Biochemist: Which surface does this minibinder cover on its target, the E subunit of NADH-quinone oxidoreductase from Chlorobiales?

The target sequence, possibly a single domain, is MASQSNGEHAHAAHGDSLQMPEGTQRFETFPAENPAEIVFDDADLQQIEAYKSRYPKKEAAVMRTLWLAQTKFGWLSEDALKLVAKTLEMPPADVFGVASFYTMYFKKPKGKTHLAVCTNISCSLCGGYEIYNYLKEKFGLENGDVTADGKLSLEEAECLGSCGTAPAMQVNNGEYVENLTVEKLEAFLKEKGIL

The starting binder is GEEEEEEANPELEEMMYDAVMEIRKELAKSPKAGARAAREFLRAIERLLESLSEDSLDEFHLFLFRNMEENLSRIIRRYANQ

Computed backbone of the complex, before any changes:
């Protein structure tokens, strides 16, 4: 296994200083469903104008504006994406491209516990699809679906780490649960009240 | 503490926006062109972060950077080895 990379200096600083602060906890407070109206109020528009004023290229405000929208609406439906595009006077395709590029933007409803299970080819050699298929079969889920009680949603993710920690999943786009087995997964689900 | 709430780093956010647009454009040409663009932007972001003080990034920057770094690495792995 090739473990040494050209990022040794950045790797040390990266691993030591990074925390997942409010972002992780905020996912648990996101609305599970979009509201009936997908609109920005005056306070939202003022905040978005403040974002736009930060940059020589106002289109860079799209990332913070999408986050504002997701925080407010819970996830980024087509209506939410169109609202952002209209507000920023950007082509909808460009807004969708940004939203699709960053996995932190939810394009589908999420459960209170959202599991992104690594199923990349590397992770599949270590049982990533066993974990994913267990969840899919146990709960009757397809990729991106939410259980009827709203407790769980599931998606496939690209590799979240090295093979040394596979199979792994990311919980609510925050913490990682690594070296998964079905037994460890079941213990996690019981702890969350899903089983 | 309170210094983390000072102005966002607009250079970083602008670079991240540009990366998305350029990588989408290069992927439309070929998977290899997309992977090359992703490598270039990963290096550029890493270089910028090395030049910043640890207190110049707010929480959104840190979240956005981690997400971008993961996505760039994914693109590189997907198309460099296949």
């Amino acid at each position: 296994m090739a473990s040494q990379s050209n990022g040794e200096h950045a790797h040390a600083a990266h691993g030591d200083s990074l925390q997942m602060p409010e972002g992780t906890q905020r996912f648990e407070t996101f609305p599970a469903e979009n509201p009936a109206e997908i609109v920005f109020d005056d306070a939202d528009l003022q905040q978005i104008e403040a974002y736009k004023s930060r940059y020589p290229k106002k289109e860079a405000a799209v990332m913070r504006t999408l986050w504002l929208a997701q925080t407010k609406f819970g996830w980024l439906s087509e209506d939410a994406l169109k609202l952002v595009a209209k507000t920023l006077e950007m082509p909808p395709a460009d807004v969708f491209g940004v939203a699709s590029f960053y996995t932190m933007y939810f394009k589908k409803p999420k459960g209170k516990t959202h599991l992104a299970v690594c199923t990349n080819i590397s992770c599949s050699l270590c049982g990533g699809y066993e974990i994913y298929n267990y969840l899919k079969e146990k709960f009757g889920l397809e990729n991106g679906d939410v259980t009827a009680d709203g407790k769980l949603s599931l998606e496939e993710a690209e590799c979240l780490g090295s093979c040394g920690t596979a199979p792994a999943m990311q919980v609510n786009n925050g913490e990682y649960v690594e070296n998964l087995t079905v037994e460890k997964l079941e213990a996690f689900l019981k702890e969350k009240g899903i089983l | 503490g309170e210094e983390e709430e000072e102005e966002a780093n607009p250079e970083l956010e602008e670079m991240m926006y540009d990366a998305v647009m350029e990588i989408r454009k290069e992927l439309a040409k070929s998977p290899k062109a997309g992977a090359r663009a992703a490598r270039e932007f990963l290096r550029a972001i890493e270089r910028l972060l090395e030049s910043l003080s640890e207190d110049s990034l707010d929480e959104f920057h840190l979240f956005l950077f981690r997400n971008m770094e993961e996505n760039l690495s994914r693109i590189i792995r997907r198309y460099a080895n296949q």

Structural biologist: It covers a patch of helices and loops, where the target's M63, W67, V98, F101, Y102 and M104 offer nonpolar surface beside Y55 and the positively charged K57 and R64. The binder meets them mainly with its first and third helices. All the structures and binding effects we discuss are computational predictions, with no experimental measurement behind them.

Biochemist: Each candidate edits the working design, meaning the best binder so far. What does P10->L/V20->L/N67->H do to the starting one?

Structural biologist: It is predicted to bind much more weakly. Originally, binder P10 touches target Y55, binder V20 rests against target V98, F101 and Y102, and binder N67 hydrogen-bonds to target T103. Larger side chains may fit poorly, but the candidate has no reliable modelled placement, so I can't single out a cause.

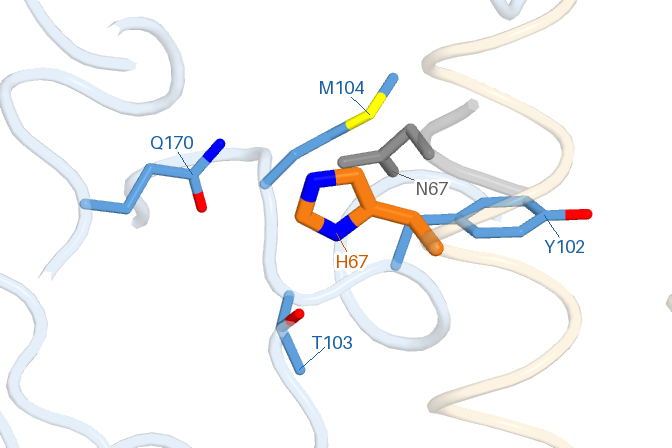
The binder's N67->H site near target Y102, T103 and M104, with the old side chain gray, the new one orange and target residues blue. Dashes in these pictures mark polar contacts in a single prediction; the text goes by what most predictions agree on, which may be fewer bonds.

Biochemist: What about A8->L/Y17->N/R78->K?

Structural biologist: This is predicted to destabilize the complex greatly, again leaving the placement uncertain. Binder A8 and R78 have little or no target contact, whereas its Y17 lies against target K57, E59, A60, V62, M90 and V98. Asparagine cannot cover the same area, making that edit the likeliest culprit.

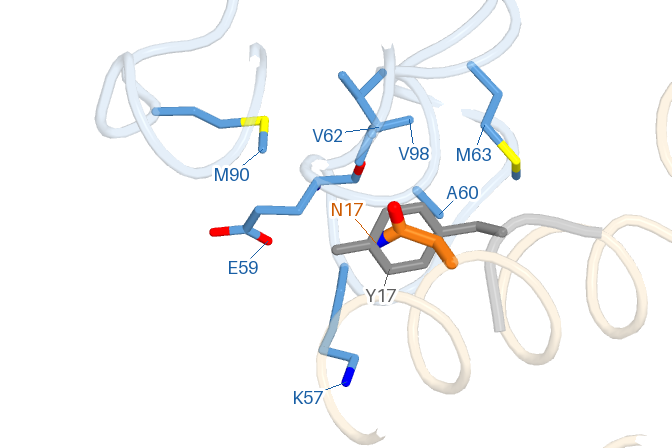
Binder Y17->N amid target K57, E59, A60, V62, M63, M90 and V98.

Biochemist: How does L64->I/E69->D/R74->K fare?

Structural biologist: The candidate is predicted to bind more weakly. Binder I64 keeps leucine's partners, target M63, Y102 and M104, and position 69 stays out of contact, but binder K74 loses arginine's contact with target E158. The binder shifts, separating its M16 from target M63 and its N67 from target Y102. Even conservative edits can apparently disturb packing elsewhere.

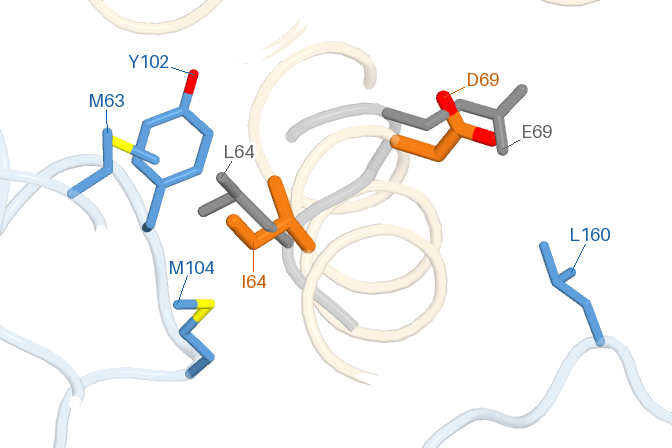
Binder L64->I/E69->D with target M63, Y102 and M104, the old binder superimposed on the new pose.

Biochemist: And P10->M/D18->Q/V20->N?

Structural biologist: Those edits are predicted to destabilize the complex. Binder M10 reaches target R54 as well as Y55, but binder Q18 gives up aspartate's salt bridge to target K57, and binder N20 loses target Y102. Those losses may outweigh the added packing.

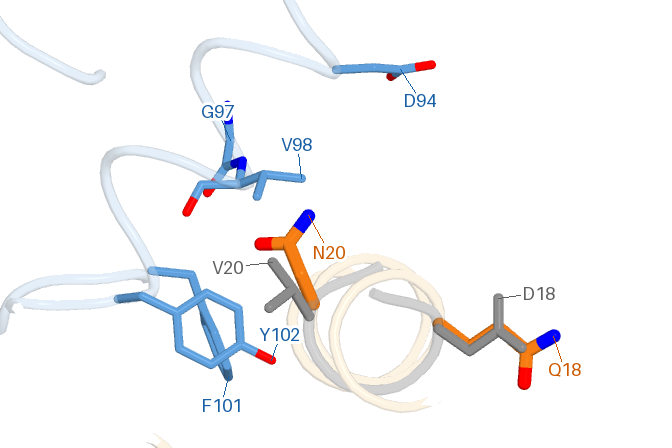
Binder D18->Q/V20->N with target V98, F101 and Y102, the old binder overlaid on the new pose.

Biochemist: What happens with E50->Q/E59->R/F63->A?

Structural biologist: Predicted binding is about the same, so we keep the starting design. Binder positions 50 and 59 have little contact to lose. Alanine at 63 removes a ring that rests on target M20, W67 and M104, and the contacts don't explain why that is tolerated.

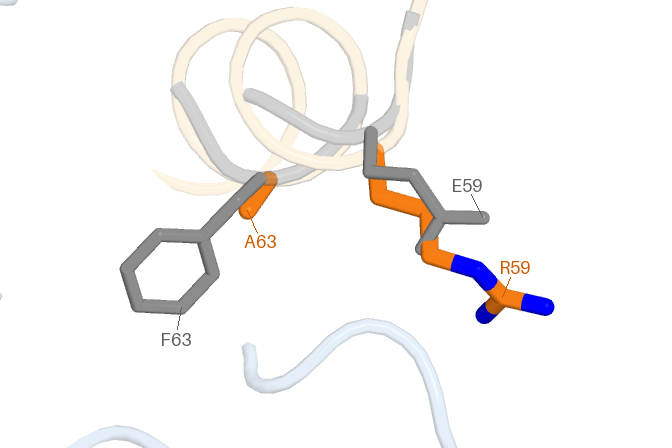
Binder E59->R/F63->A, with the old binder overlaid on the new pose and no target residue near enough to draw.

Biochemist: What does E14->I/V20->L do?

Structural biologist: It is predicted to bind more weakly. Binder E14 hydrogen-bonds to the target's K57 backbone, which an isoleucine side chain cannot do; it touches target P56 instead. Binder L20 keeps target V98 and F101 but loses Y102. Either edit could be responsible.

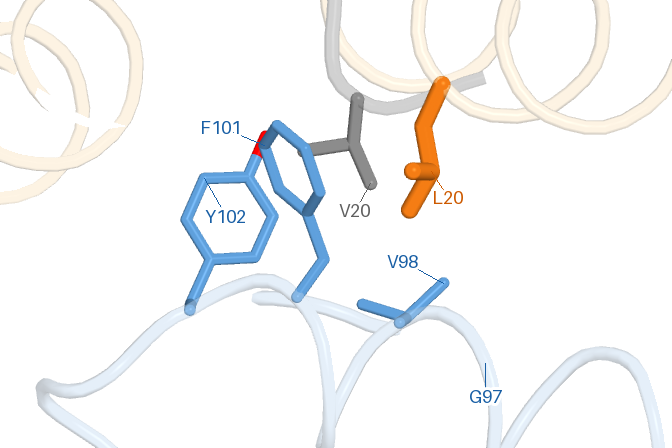
Binder V20->L beside target G97, V98, F101 and Y102.

Biochemist: And P10->V alone?

Structural biologist: That edit is predicted to stabilize the complex, and it enters the working design. Proline touches target Y55, while valine reaches both Y55 and R54. Valine also restores a backbone NH, which may suit the first helix. Either effect could help, although methionine and leucine here accompany weaker predicted binding when combined with other edits.

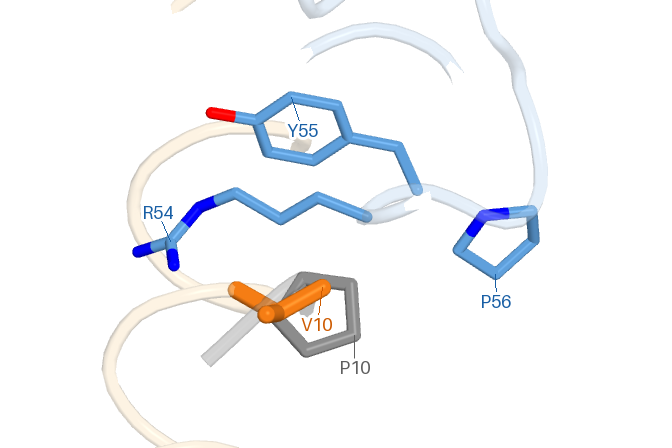
Binder P10->V beside target R54, Y55 and P56.

Biochemist: From there, how does M16->A/V20->Q do?

Structural biologist: This candidate is predicted to bind more tightly, so both edits carry forward. Binder A16 keeps the backbone hydrogen bond to target Y102 and now touches target M63. Binder Q20, like valine, contacts target V98, F101 and Y102. Alanine may let the helix settle better while glutamine's methylenes preserve the packing, but their contributions can't be separated.

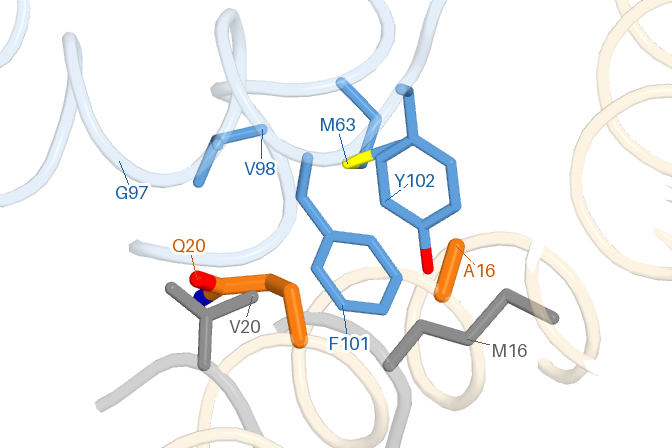
Binder M16->A/V20->Q with target M63, V98, F101 and Y102.

Biochemist: What about Q20->L/R66->Y?

Structural biologist: The pair is predicted to destabilize the complex. Leucine at binder position 20 again loses target Y102, while position 66 trades target M20 for Y176. Binder R24 also loses a hydrogen bond to the target's G97 backbone. Leucine looks poorly suited to position 20, though it never appears as a lone edit.

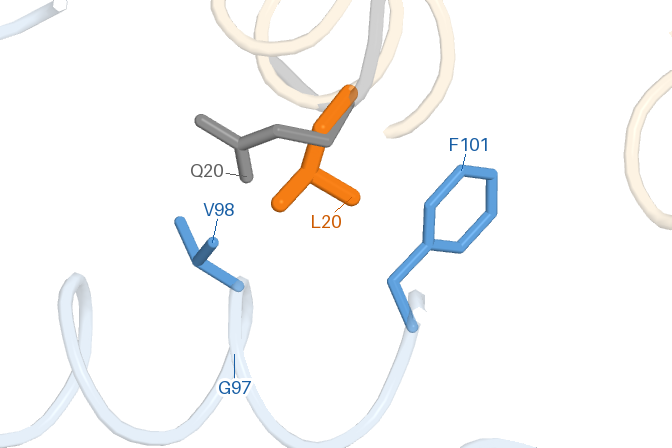
Binder Q20->L near target G97, V98 and F101, the old binder superimposed on the new pose.

Biochemist: How does E13->D/E14->Q/K29->A compare?

Structural biologist: It is predicted to bind about as tightly, and the working design stands. Binder D13 retains glutamate's hydrogen bond to target Y55 and salt bridge to target R64. Binder position 14 exchanges packing against target Y55 for a hydrogen bond to the K57 backbone, suggesting that a neutral polar group can serve. Position 29 has no persistent target contact either way.

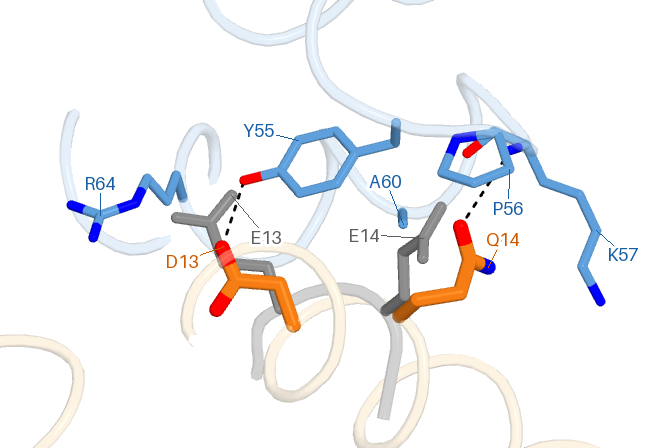
Binder E13->D/E14->Q with target Y55, K57 and R64.

Biochemist: And E13->D/K29->A/N67->D?

Structural biologist: Together they are predicted to stabilize the complex, and all three join the working design. Binder D13 keeps its polar links and A29 stays off the target. Binder D67 preserves asparagine's hydrogen bonds to target T103 and the T103 and M104 backbone. A carboxylate may accept those bonds more strongly. However, this candidate also differs from the previous one by keeping binder E14, and binder E6 gains a salt bridge to target R54, so the credit remains shared.

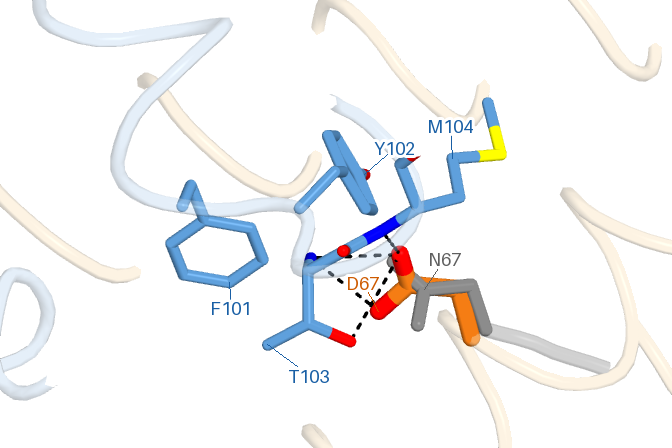
Binder N67->D with target Y102, T103 and M104, the old binder overlaid on the new pose.

Biochemist: What does F63->M change?

Structural biologist: Predicted stability is essentially unchanged, so it isn't kept. Methionine covers target W67 and M104 as phenylalanine does, and also reaches N173. Given the earlier alanine result, the binder seems not to need a ring here.

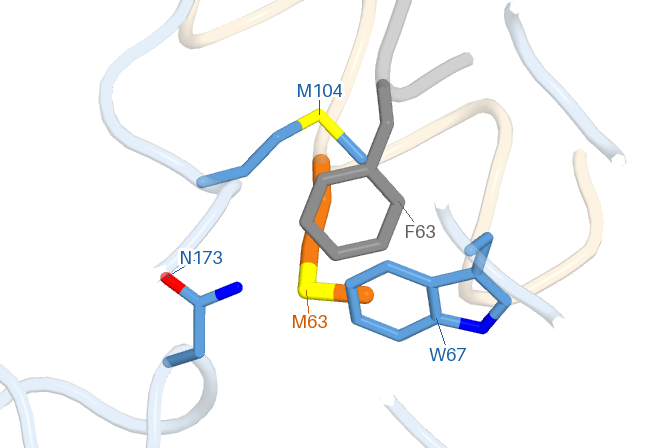
Binder F63->M beside target W67, M104 and N173.

Biochemist: And F60->V?

Structural biologist: This too is predicted to bind about equally well, and phenylalanine stays. Its ring contacts target M63, R64, W67 and M104, whereas valine reaches only W67. The binder shifts, and new contacts, including a salt bridge from its E6 to target R64, may compensate.

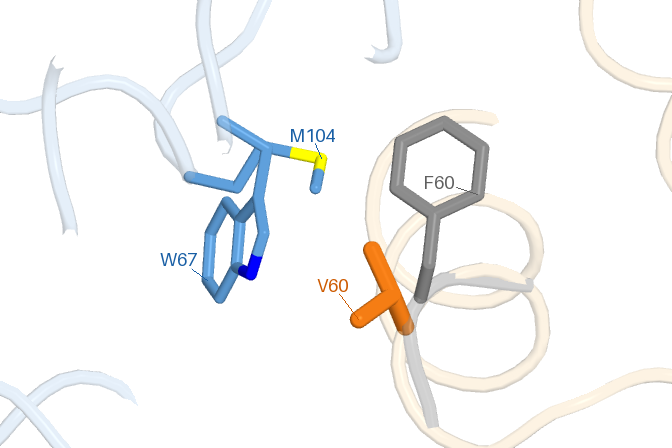
Binder F60->V near target W67 and M104, the old binder superimposed on the new pose.

Biochemist: What comes of A16->W/D18->M/N71->P?

Structural biologist: That candidate is predicted to bind far more weakly. Binder W16 lies against target Y102 but loses alanine's contact with target M63, and binder M18 cannot keep the salt bridge to target K57. Binder N71 only grazes the target, yet proline could distort the third helix. Bulk, lost charge and backbone strain may all contribute.

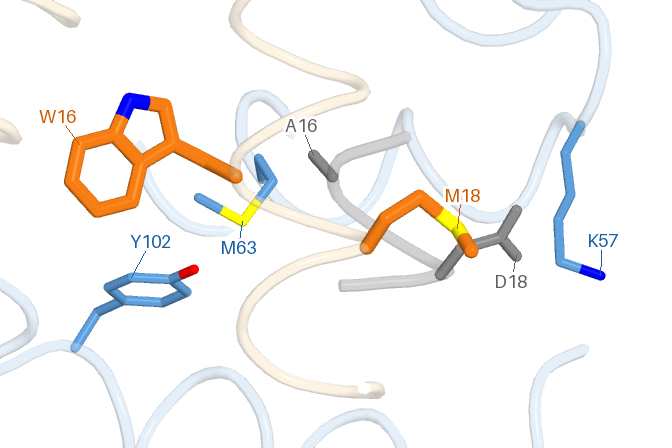
Binder A16->W/D18->M with target K57, M63 and Y102.

Biochemist: How about M21->L/M68->F?

Structural biologist: There is no appreciable change in predicted binding, and neither edit is kept. Binder position 21 goes from brushing target K57 to no lasting contact. Binder F68 meets target Y102 just as methionine does, so either hydrophobic side chain seems adequate.

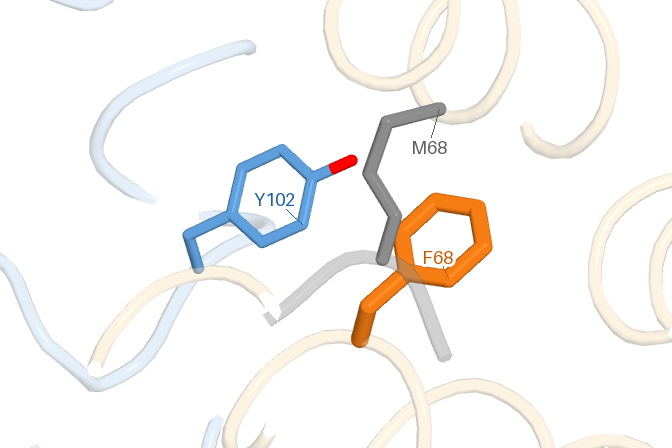
Binder M68->F beside target Y102.

Biochemist: What does N71->P do by itself?

Structural biologist: It is predicted to destabilize the complex and is left out. Asparagine only skims target L18, F101 and Y102, while proline settles against F101 and the binder gains contacts elsewhere. Contacts therefore don't explain the loss; proline's missing backbone NH plausibly disrupts the helix. The penalty is smaller than with A16->W/D18->M included, suggesting that pair adds harm of its own.

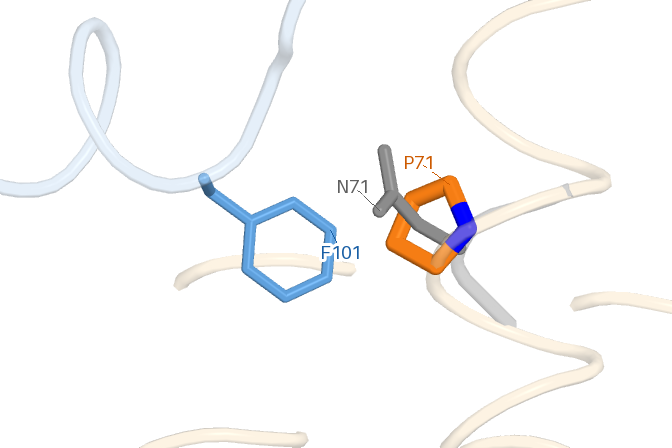
Binder N71->P near target F101, the old binder overlaid on the new pose.

Biochemist: Which design is best overall?

Structural biologist: The one carrying P10->V/E13->D/M16->A/V20->Q/K29->A/N67->D, which is predicted to bind much more tightly than the start.

Its sequence is GEEEEEEANVELDEMAYDAQMEIRKELAASPKAGARAAREFLRAIERLLESLSEDSLDEFHLFLFRDMEENLSRIIRRYANQ

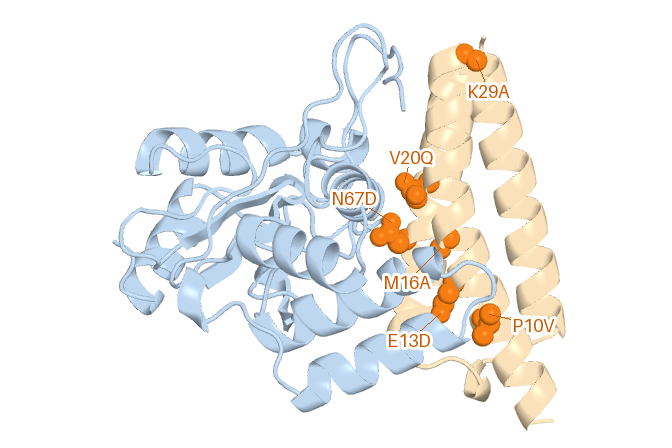
The whole final complex, with the target pale blue, the binder pale orange and side chains that differ from the start as orange spheres.

Biochemist: So what does this target want from a binder?

Structural biologist: On the binder's first helix, the predictions favor valine at 10 against target Y55, a small residue at 16 beside target M63, and tyrosine at 17 reaching from target K57 to V98. Glutamine at 20 suits the patch formed by target V98, F101 and Y102. Acidic residues at binder 13 and 18 pair with target R64 and K57 respectively, and a polar side chain at 14 can bond to the target backbone.

On the third helix, they favor a hydrogen-bond acceptor such as aspartate at 67, facing target T103 and M104, with hydrophobic residues at 64 and 68 against target Y102. Binder positions 60 and 63 each tolerate smaller nonpolar side chains.

The predictions argue against proline at binder 71. Less certainly, because these edits come in combinations, they disfavor leucine or asparagine at 20, isoleucine at 14, tryptophan at 16, histidine at 67, and losing the ring at 17 or the charge at 18.